User: The starting design is a 73-residue minibinder against a MarR family winged helix-turn-helix transcriptional regulator from Actinomycetes. How does it sit?

Starting design: MRRLARRIRRSLVEEHGLDEETADIVARFFQDPSPENTGAFWDAFYRYDDEGGNPELSKIGALVFYHWMFRPQ

Target: MTTVLDRLLLVTTLLGDDMTGALEREGLTTARTHLLWQLVMLGPSTQQALAVALDVTPRNVTGLVDGLEQTGFVTREPHPSDRRAILVTPTERAATLMARMQGEHAELSIALVEGLSPREVVAFEAALDVVTANLQRLLAEQP

A model of the two together, with the target as the first chain:
């Protein structure tokens, strides 16, 4: 018998597989995409500033920036006021990709509920809120 | 929750070859996604995903990232 839990596990597995596959086709990993998204939101930044903003080690930032540069999503340029500092700047390709991802998210949000009436969507969202709250409560409890 | 975190940790170490320290970081994040544990999660995830990764960790990170990126602010 297929439970609500079984259905949720299937949906999240399908979404995870689709998302990682789509990123791989762009030459991205999830980690690189996360850093790139933050960089696009922050604007041109030094690697140290990125590390501080993301609360990650500078070494890990350097590796991800290397990959992003190799695939054309960022450039490294001398900092305008400190030529010893390197400014990481997202490229037009990065901005175009991030805009496309936002549009695809909006389109997917509509498509996932195709075939449901507006009342059914509202009821489904309310039910998911209850399930979410129950899960958060169970995760906060100690055995 | 402790049982779920322990199952996740065991799978990451035994089935996917993740070192125990990193598996502990991931398990703590799922047990308690405080700001401190969230930062530690992304730092460990950045290291492993960039190094050619663990497919299951990459999938988990993608779901966490997707949720984080599009949540209301």

Reply: Mainly on its third and fourth helices. The third lies against target residues including Ala31, His34, Val56 and Asn60, while the fourth covers the target's Met19, Trp37 and His105. The binder's N-terminus reaches target Leu139. Every binding outcome here comes from a prediction about the interface, and the structures too are computed rather than measured.

User: What does p.Arg2Lys do? Binder Arg2, in the N-terminal loop, only grazes target Gln142 and Pro143.

Reply: It scores level with the start and is not kept. Lysine brushes the same residues, so one long, positive side chain seems as good as another here.

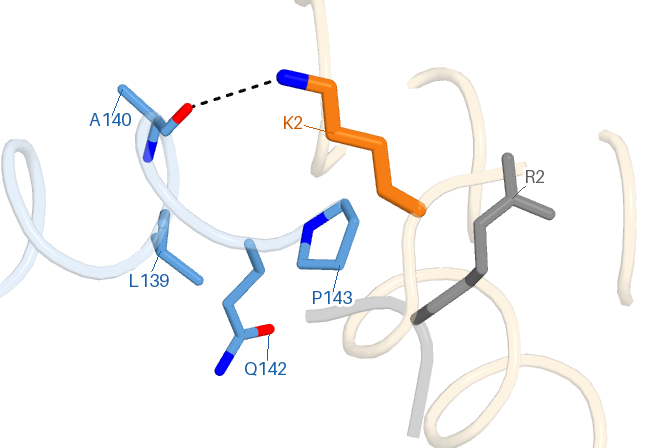
Close-up of p.Arg2Lys, with the old side chain gray, the new one orange, and target residues including Gln142 and Pro143 blue. In every panel, a dashed line is a polar contact in that particular model; some don't hold up in repeat predictions, and the text doesn't count them.

User: And p.Asp50Asn? In the binder's third helix, Asp50 forms a salt bridge with target Arg32 and rests against Leu64.

Reply: A large predicted gain makes this the best design so far. Asn50 hydrogen-bonds to the target backbone at Asn60 and Leu64 and touches Gly63. Binder Asp49 takes over the salt bridge, giving up its bonds to the backbone of target Thr30 and Ala31. The amide probably suits this spot because it can donate hydrogen bonds, which a carboxylate cannot.

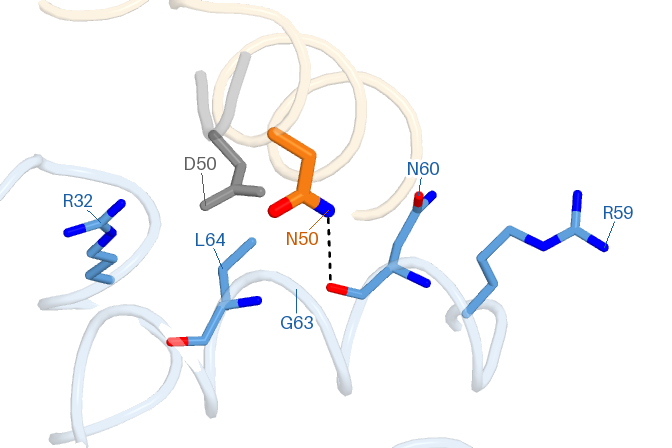
The p.Asp50Asn substitution beside target Arg32, Asn60, Gly63 and Leu64.

User: What about p.Asp43Ser? Asp43, on the same binder helix, contacts target Val56 and hydrogen-bonds with Thr57 and Asn60.

Reply: It scores far below the best design so far, so Asp43 stays. The complex cannot be modelled reliably, but serine is plausibly too short to sustain that polar network.

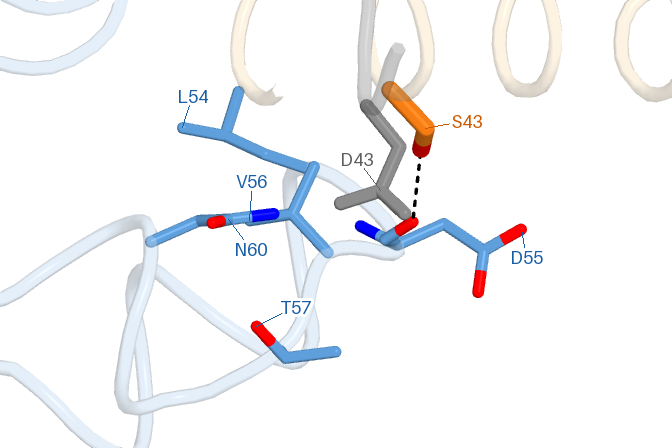
The p.Asp43Ser substitution with target Val56, Thr57 and Asn60.

User: How does p.Gln31Thr/p.Asp43Leu fare? It replaces that aspartate along with second-helix Gln31, which skims target Leu139 and Gln142.

Reply: The calculation strongly disfavors the pair, and it is dropped. No dependable placement emerges. Leucine's side chain cannot hydrogen-bond, which fits the serine result, though a contribution from Thr31 cannot be excluded.

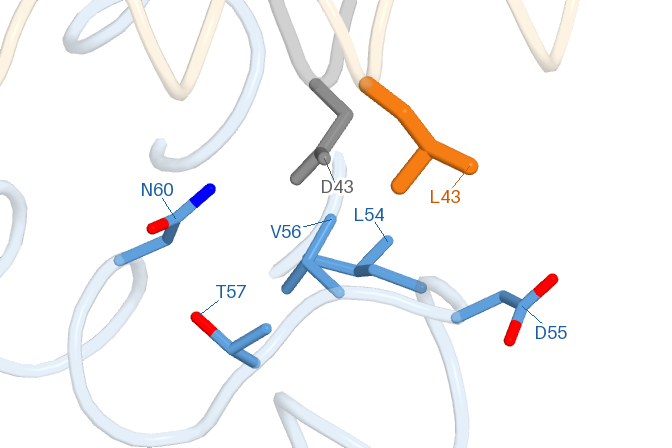
The p.Asp43Leu substitution with target Val56, Thr57 and Asn60.

User: What of p.Tyr66Ile/p.Phe70Ser in the fourth helix? Binder Tyr66 lies against target Met19 and His105, and binder Phe70 against target Gln102 and His105.

Reply: Predicted binding is essentially unchanged, and neither is kept. Ile66 still meets Met19, and its backbone hydrogen-bonds to His105, which Ser70 hardly reaches. Binder Ala5 and Met69 pick up target Gln142 and His105, respectively, perhaps compensating for the missing rings.

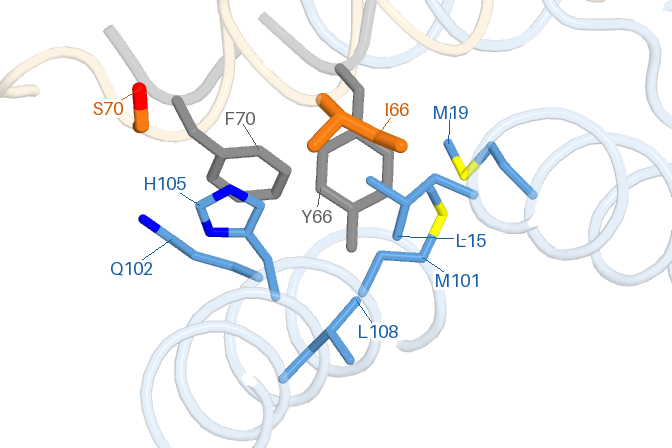
The p.Tyr66Ile/p.Phe70Ser pair near target Met19, Gln102 and His105.

User: And p.Phe30Leu? This second-helix phenylalanine makes only glancing contact with target Leu139.

Reply: The two score alike, so Phe30 remains. Leucine is just as peripheral, which probably explains the indifference.

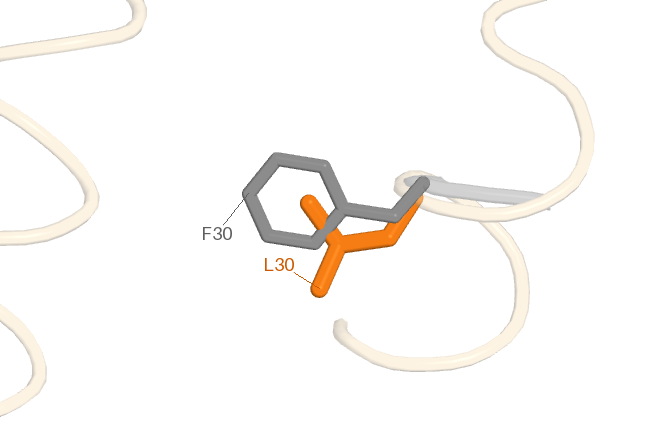
The p.Phe30Leu substitution, with no target residue near enough to draw.

User: What happens with p.Trp42Ser? Trp42, in the binder's third helix, leans on target His34.

Reply: It is predicted to diminish binding sharply and is set aside. There is no trustworthy structure to inspect, but serine presumably cannot replace the broad surface of the indole ring.

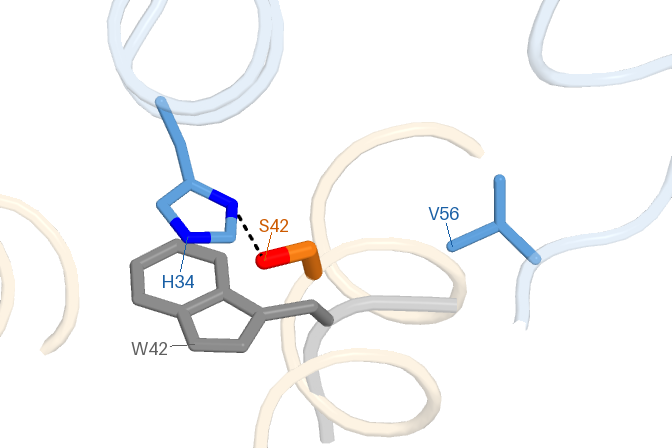
The p.Trp42Ser substitution beside target His34 and Val56.

User: How about p.Arg47Thr? On that helix, Arg47 scarcely reaches target Asn60.

Reply: The calculation has no real preference, and Arg47 stays. Binder Thr47 and Asn50 each gain a hydrogen bond to Asn60, so the contacts alone do not explain the flat result.

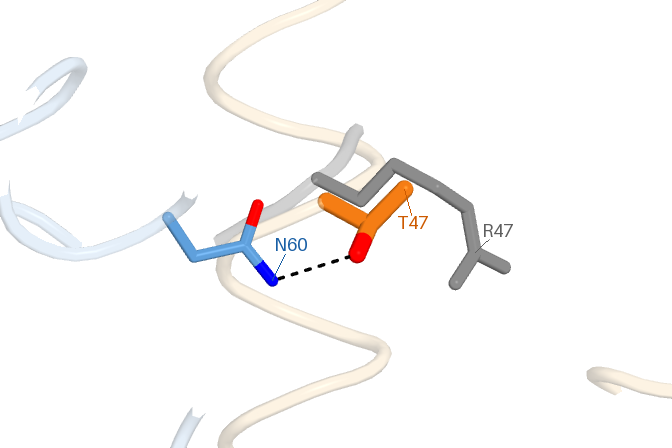
The p.Arg47Thr substitution next to target Asn60.

User: What does p.Tyr46Glu/p.Phe70Ile do? Third-helix Tyr46 nestles among target Ala31, Leu35, Val56, Asn60 and Leu64, hydrogen-bonding to His34 and the Leu35 backbone. Binder Phe70 meets target Gln102 and His105.

Reply: The predicted loss is large, and both are discarded. The binder's position becomes uncertain. Putting a charge into the tyrosine's mostly nonpolar pocket is the likelier cause, since an earlier pair replaces Phe70 without harm, but this trial does not separate the two.

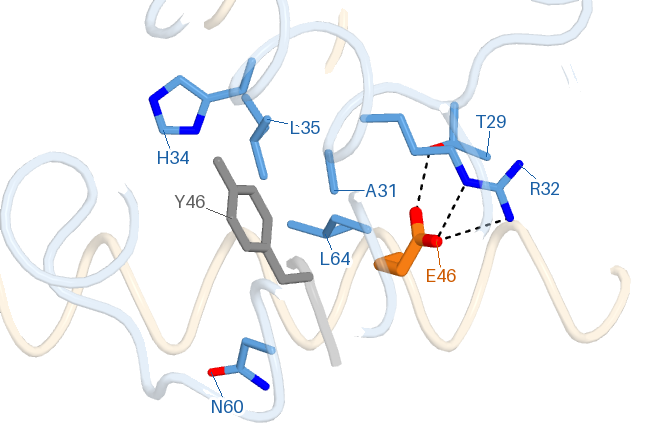
The p.Tyr46Glu substitution among target Ala31, His34, Leu35, Asn60 and Leu64.

User: And p.Gly39Ala/p.Phe65Met? Third-helix Gly39 grazes target Leu54, Asp55 and Val56. Fourth-helix Phe65 contacts target Met19, Thr33, His34, Trp37 and Met101.

Reply: Together they score above the best design so far, and both carry forward. Ala39 rests on Asp55, while Met65 keeps Met19, Thr33 and His34 and trades Trp37 and Met101 for target Thr30. Binder Met69 shifts from target Met101 to Met98, and binder Tyr46 loses its bond to the target backbone. Alanine may steady the helix, and flexible methionine may fit more easily, but neither can be credited alone.

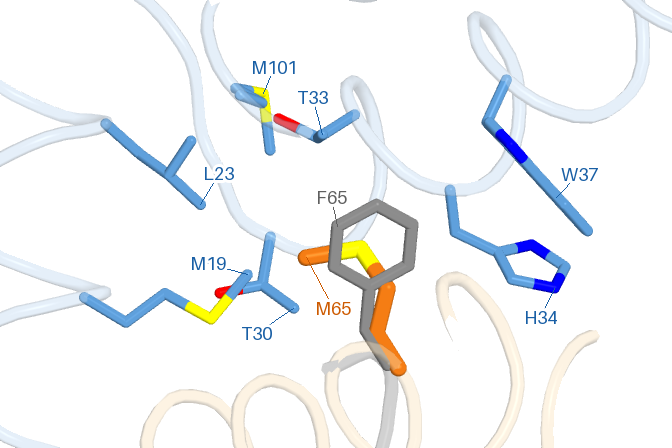
The p.Phe65Met substitution among target Met19, Thr30, Thr33, His34 and Trp37.

User: What about p.Trp68Glu? Trp68, in the binder's fourth helix, only brushes target Trp37.

Reply: It is predicted to boost binding and joins the best design so far. Glu68 settles against Trp37. Binder Tyr46, Asp49 and Leu63 gain contact with target His34, Leu64 and Leu15, respectively, while binder Tyr66 and Met69 let go of target His105 and Met98. Removing a bulky, little-used ring may let the helices seat better.

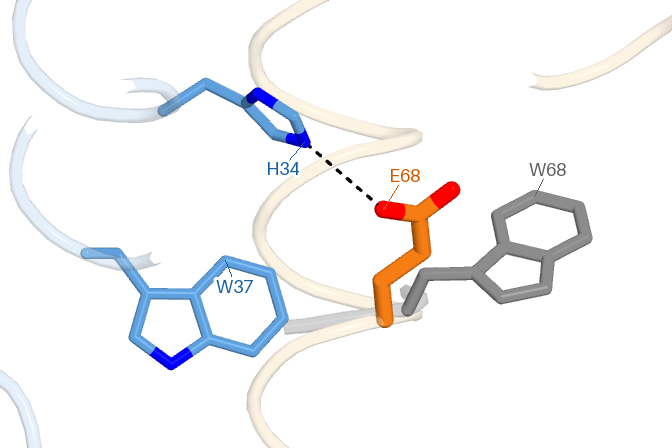
The p.Trp68Glu substitution near target His34 and Trp37.

User: How does p.Arg2Ser fare? At this stage, binder Arg2 has no consistent partner on the target.

Reply: The calculation favors it, so it is kept. Ser2 hydrogen-bonds to the backbone of target Leu139 and lies against that residue and Glu141, while binder Arg3 leaves target Pro143. Given that lysine makes no difference, a short polar side chain may be what allows this close approach.

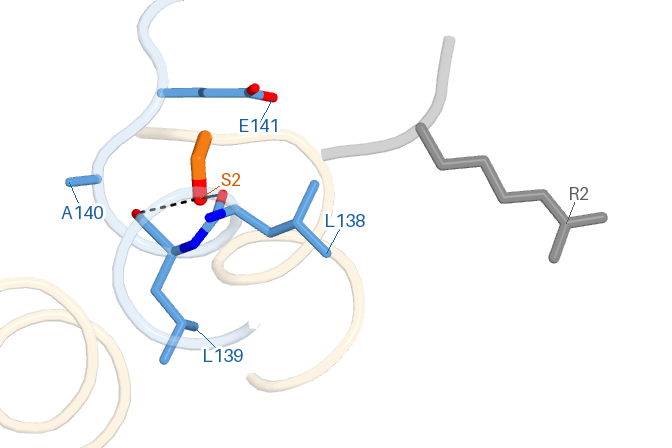
The p.Arg2Ser substitution by target Leu138, Leu139 and Glu141, with the old binder laid onto the new pose.

User: What does p.Trp42Ser do in this background? Binder Trp42 now hydrogen-bonds to target His34 as well as leaning on it.

Reply: It scores far below the best design so far, and tryptophan stays. Ser42 merely skims target Val56. Binder Asp43 loses its packing against target Thr57, although binder Phe70 gains target Met101. Leaving His34 without the ring again looks costly.

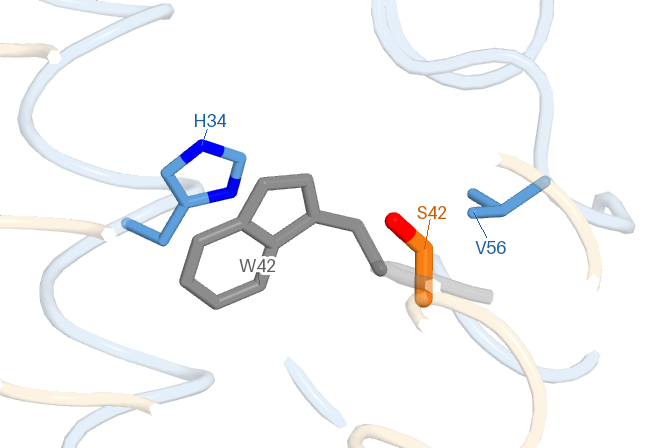
The p.Trp42Ser substitution with target His34 and Val56.

User: And p.Phe45Val? Third-helix Phe45 covers target Thr30 and Ala31.

Reply: This brings a predicted gain and becomes the best design so far. Val45 retains only Ala31, and binder Phe30 now meets target Leu139. Hydrogen bonds from binder Trp42 to target His34 and from the binder's Asp43 backbone to target Asn60 disappear. These contacts do not readily explain the gain, though a smaller residue may relieve crowding near Thr30.

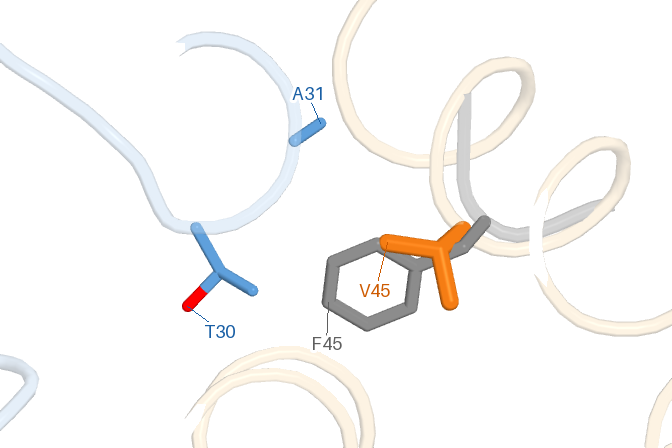
The p.Phe45Val substitution beside target Thr30 and Ala31.

User: What of p.Glu68Leu? Binder Glu68 sits against target Trp37.

Reply: There is no appreciable predicted change, so Glu68 remains. Leucine touches Trp37 too, while binder Trp42 loses contact with target Thr30. This suggests that the earlier gain here owes more to size or shape than to negative charge.

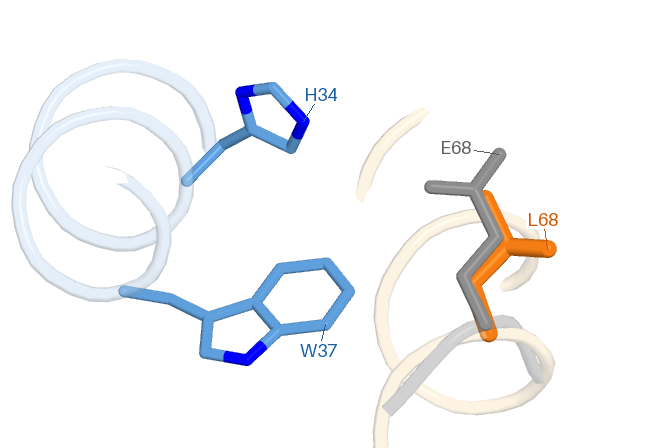
The p.Glu68Leu substitution near target His34 and Trp37.

User: How about p.Gly61His? Gly61, in the binder's fourth helix, is just within reach of target Thr30.

Reply: It is heavily disfavored by the calculation and is not kept. His61 presses on Thr30, as does binder Met65. Binder Leu63 gains target Thr12 and binder Asp43 regains its backbone bond to target Asn60, while binder Phe30 loses target Leu139. The added contacts do not account for the loss. One possibility is that histidine is too bulky for this gap.

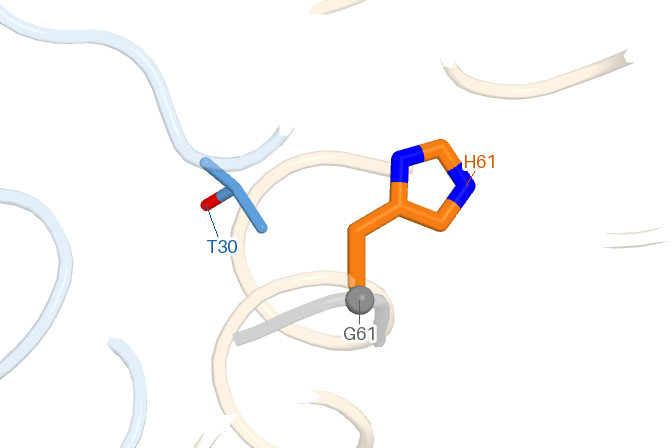
The p.Gly61His substitution next to target Thr30.

User: And p.Tyr66Arg? Binder Tyr66 currently touches target Met19 and Met101.

Reply: It scores on a par with the best design so far, and Tyr66 stays. Arg66 keeps only Met19. As with isoleucine, a stretch of hydrocarbon against that methionine may be enough.

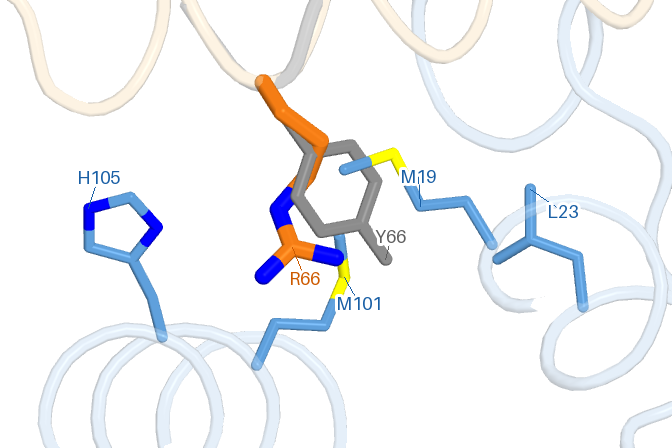
The p.Tyr66Arg substitution among target Met19, Leu23, Met101 and His105.

User: Which design ranks highest overall?

Reply: The one carrying p.Arg2Ser/p.Gly39Ala/p.Phe45Val/p.Asp50Asn/p.Phe65Met/p.Trp68Glu. It scores far above the start, and its interface is predicted with confidence.

Its sequence is: MSRLARRIRRSLVEEHGLDEETADIVARFFQDPSPENTAAFWDAVYRYDNEGGNPELSKIGALVMYHEMFRPQ

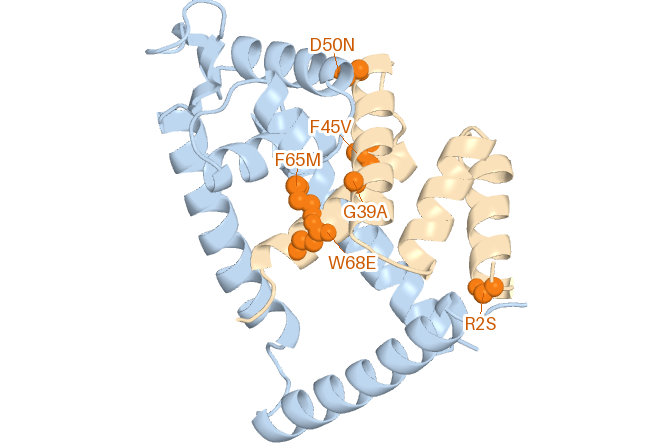
The whole final complex, with the target pale blue, the binder pale orange, and side chains that differ from the start as orange spheres.

User: What does this target want from a binder?

Reply: The predictions favor an interface anchored by the binder's third helix. They point to a large ring at binder position 42 against target His34, an aspartate at 43 bonding to target Thr57 and Asn60, and probably a tyrosine at 46 in the mostly nonpolar pocket. They prefer a neutral amide at 50 facing the target backbone, with binder Asp49 pairing with target Arg32.

Around that core, they favor smaller binder residues: serine at 2 beside target Leu139, valine at 45, and a medium-sized side chain at 68 against target Trp37. Binder Ala39 and Met65 are favored as a pair. Binder positions 30, 47 and 66 appear tolerant, as does 70 when changed together with 66.

The substitutions to avoid, by these predictions, are those that shrink binder Trp42 to serine, strip the carboxylate from Asp43, add bulk at Gly61 or, less certainly, put a charge in place of Tyr46.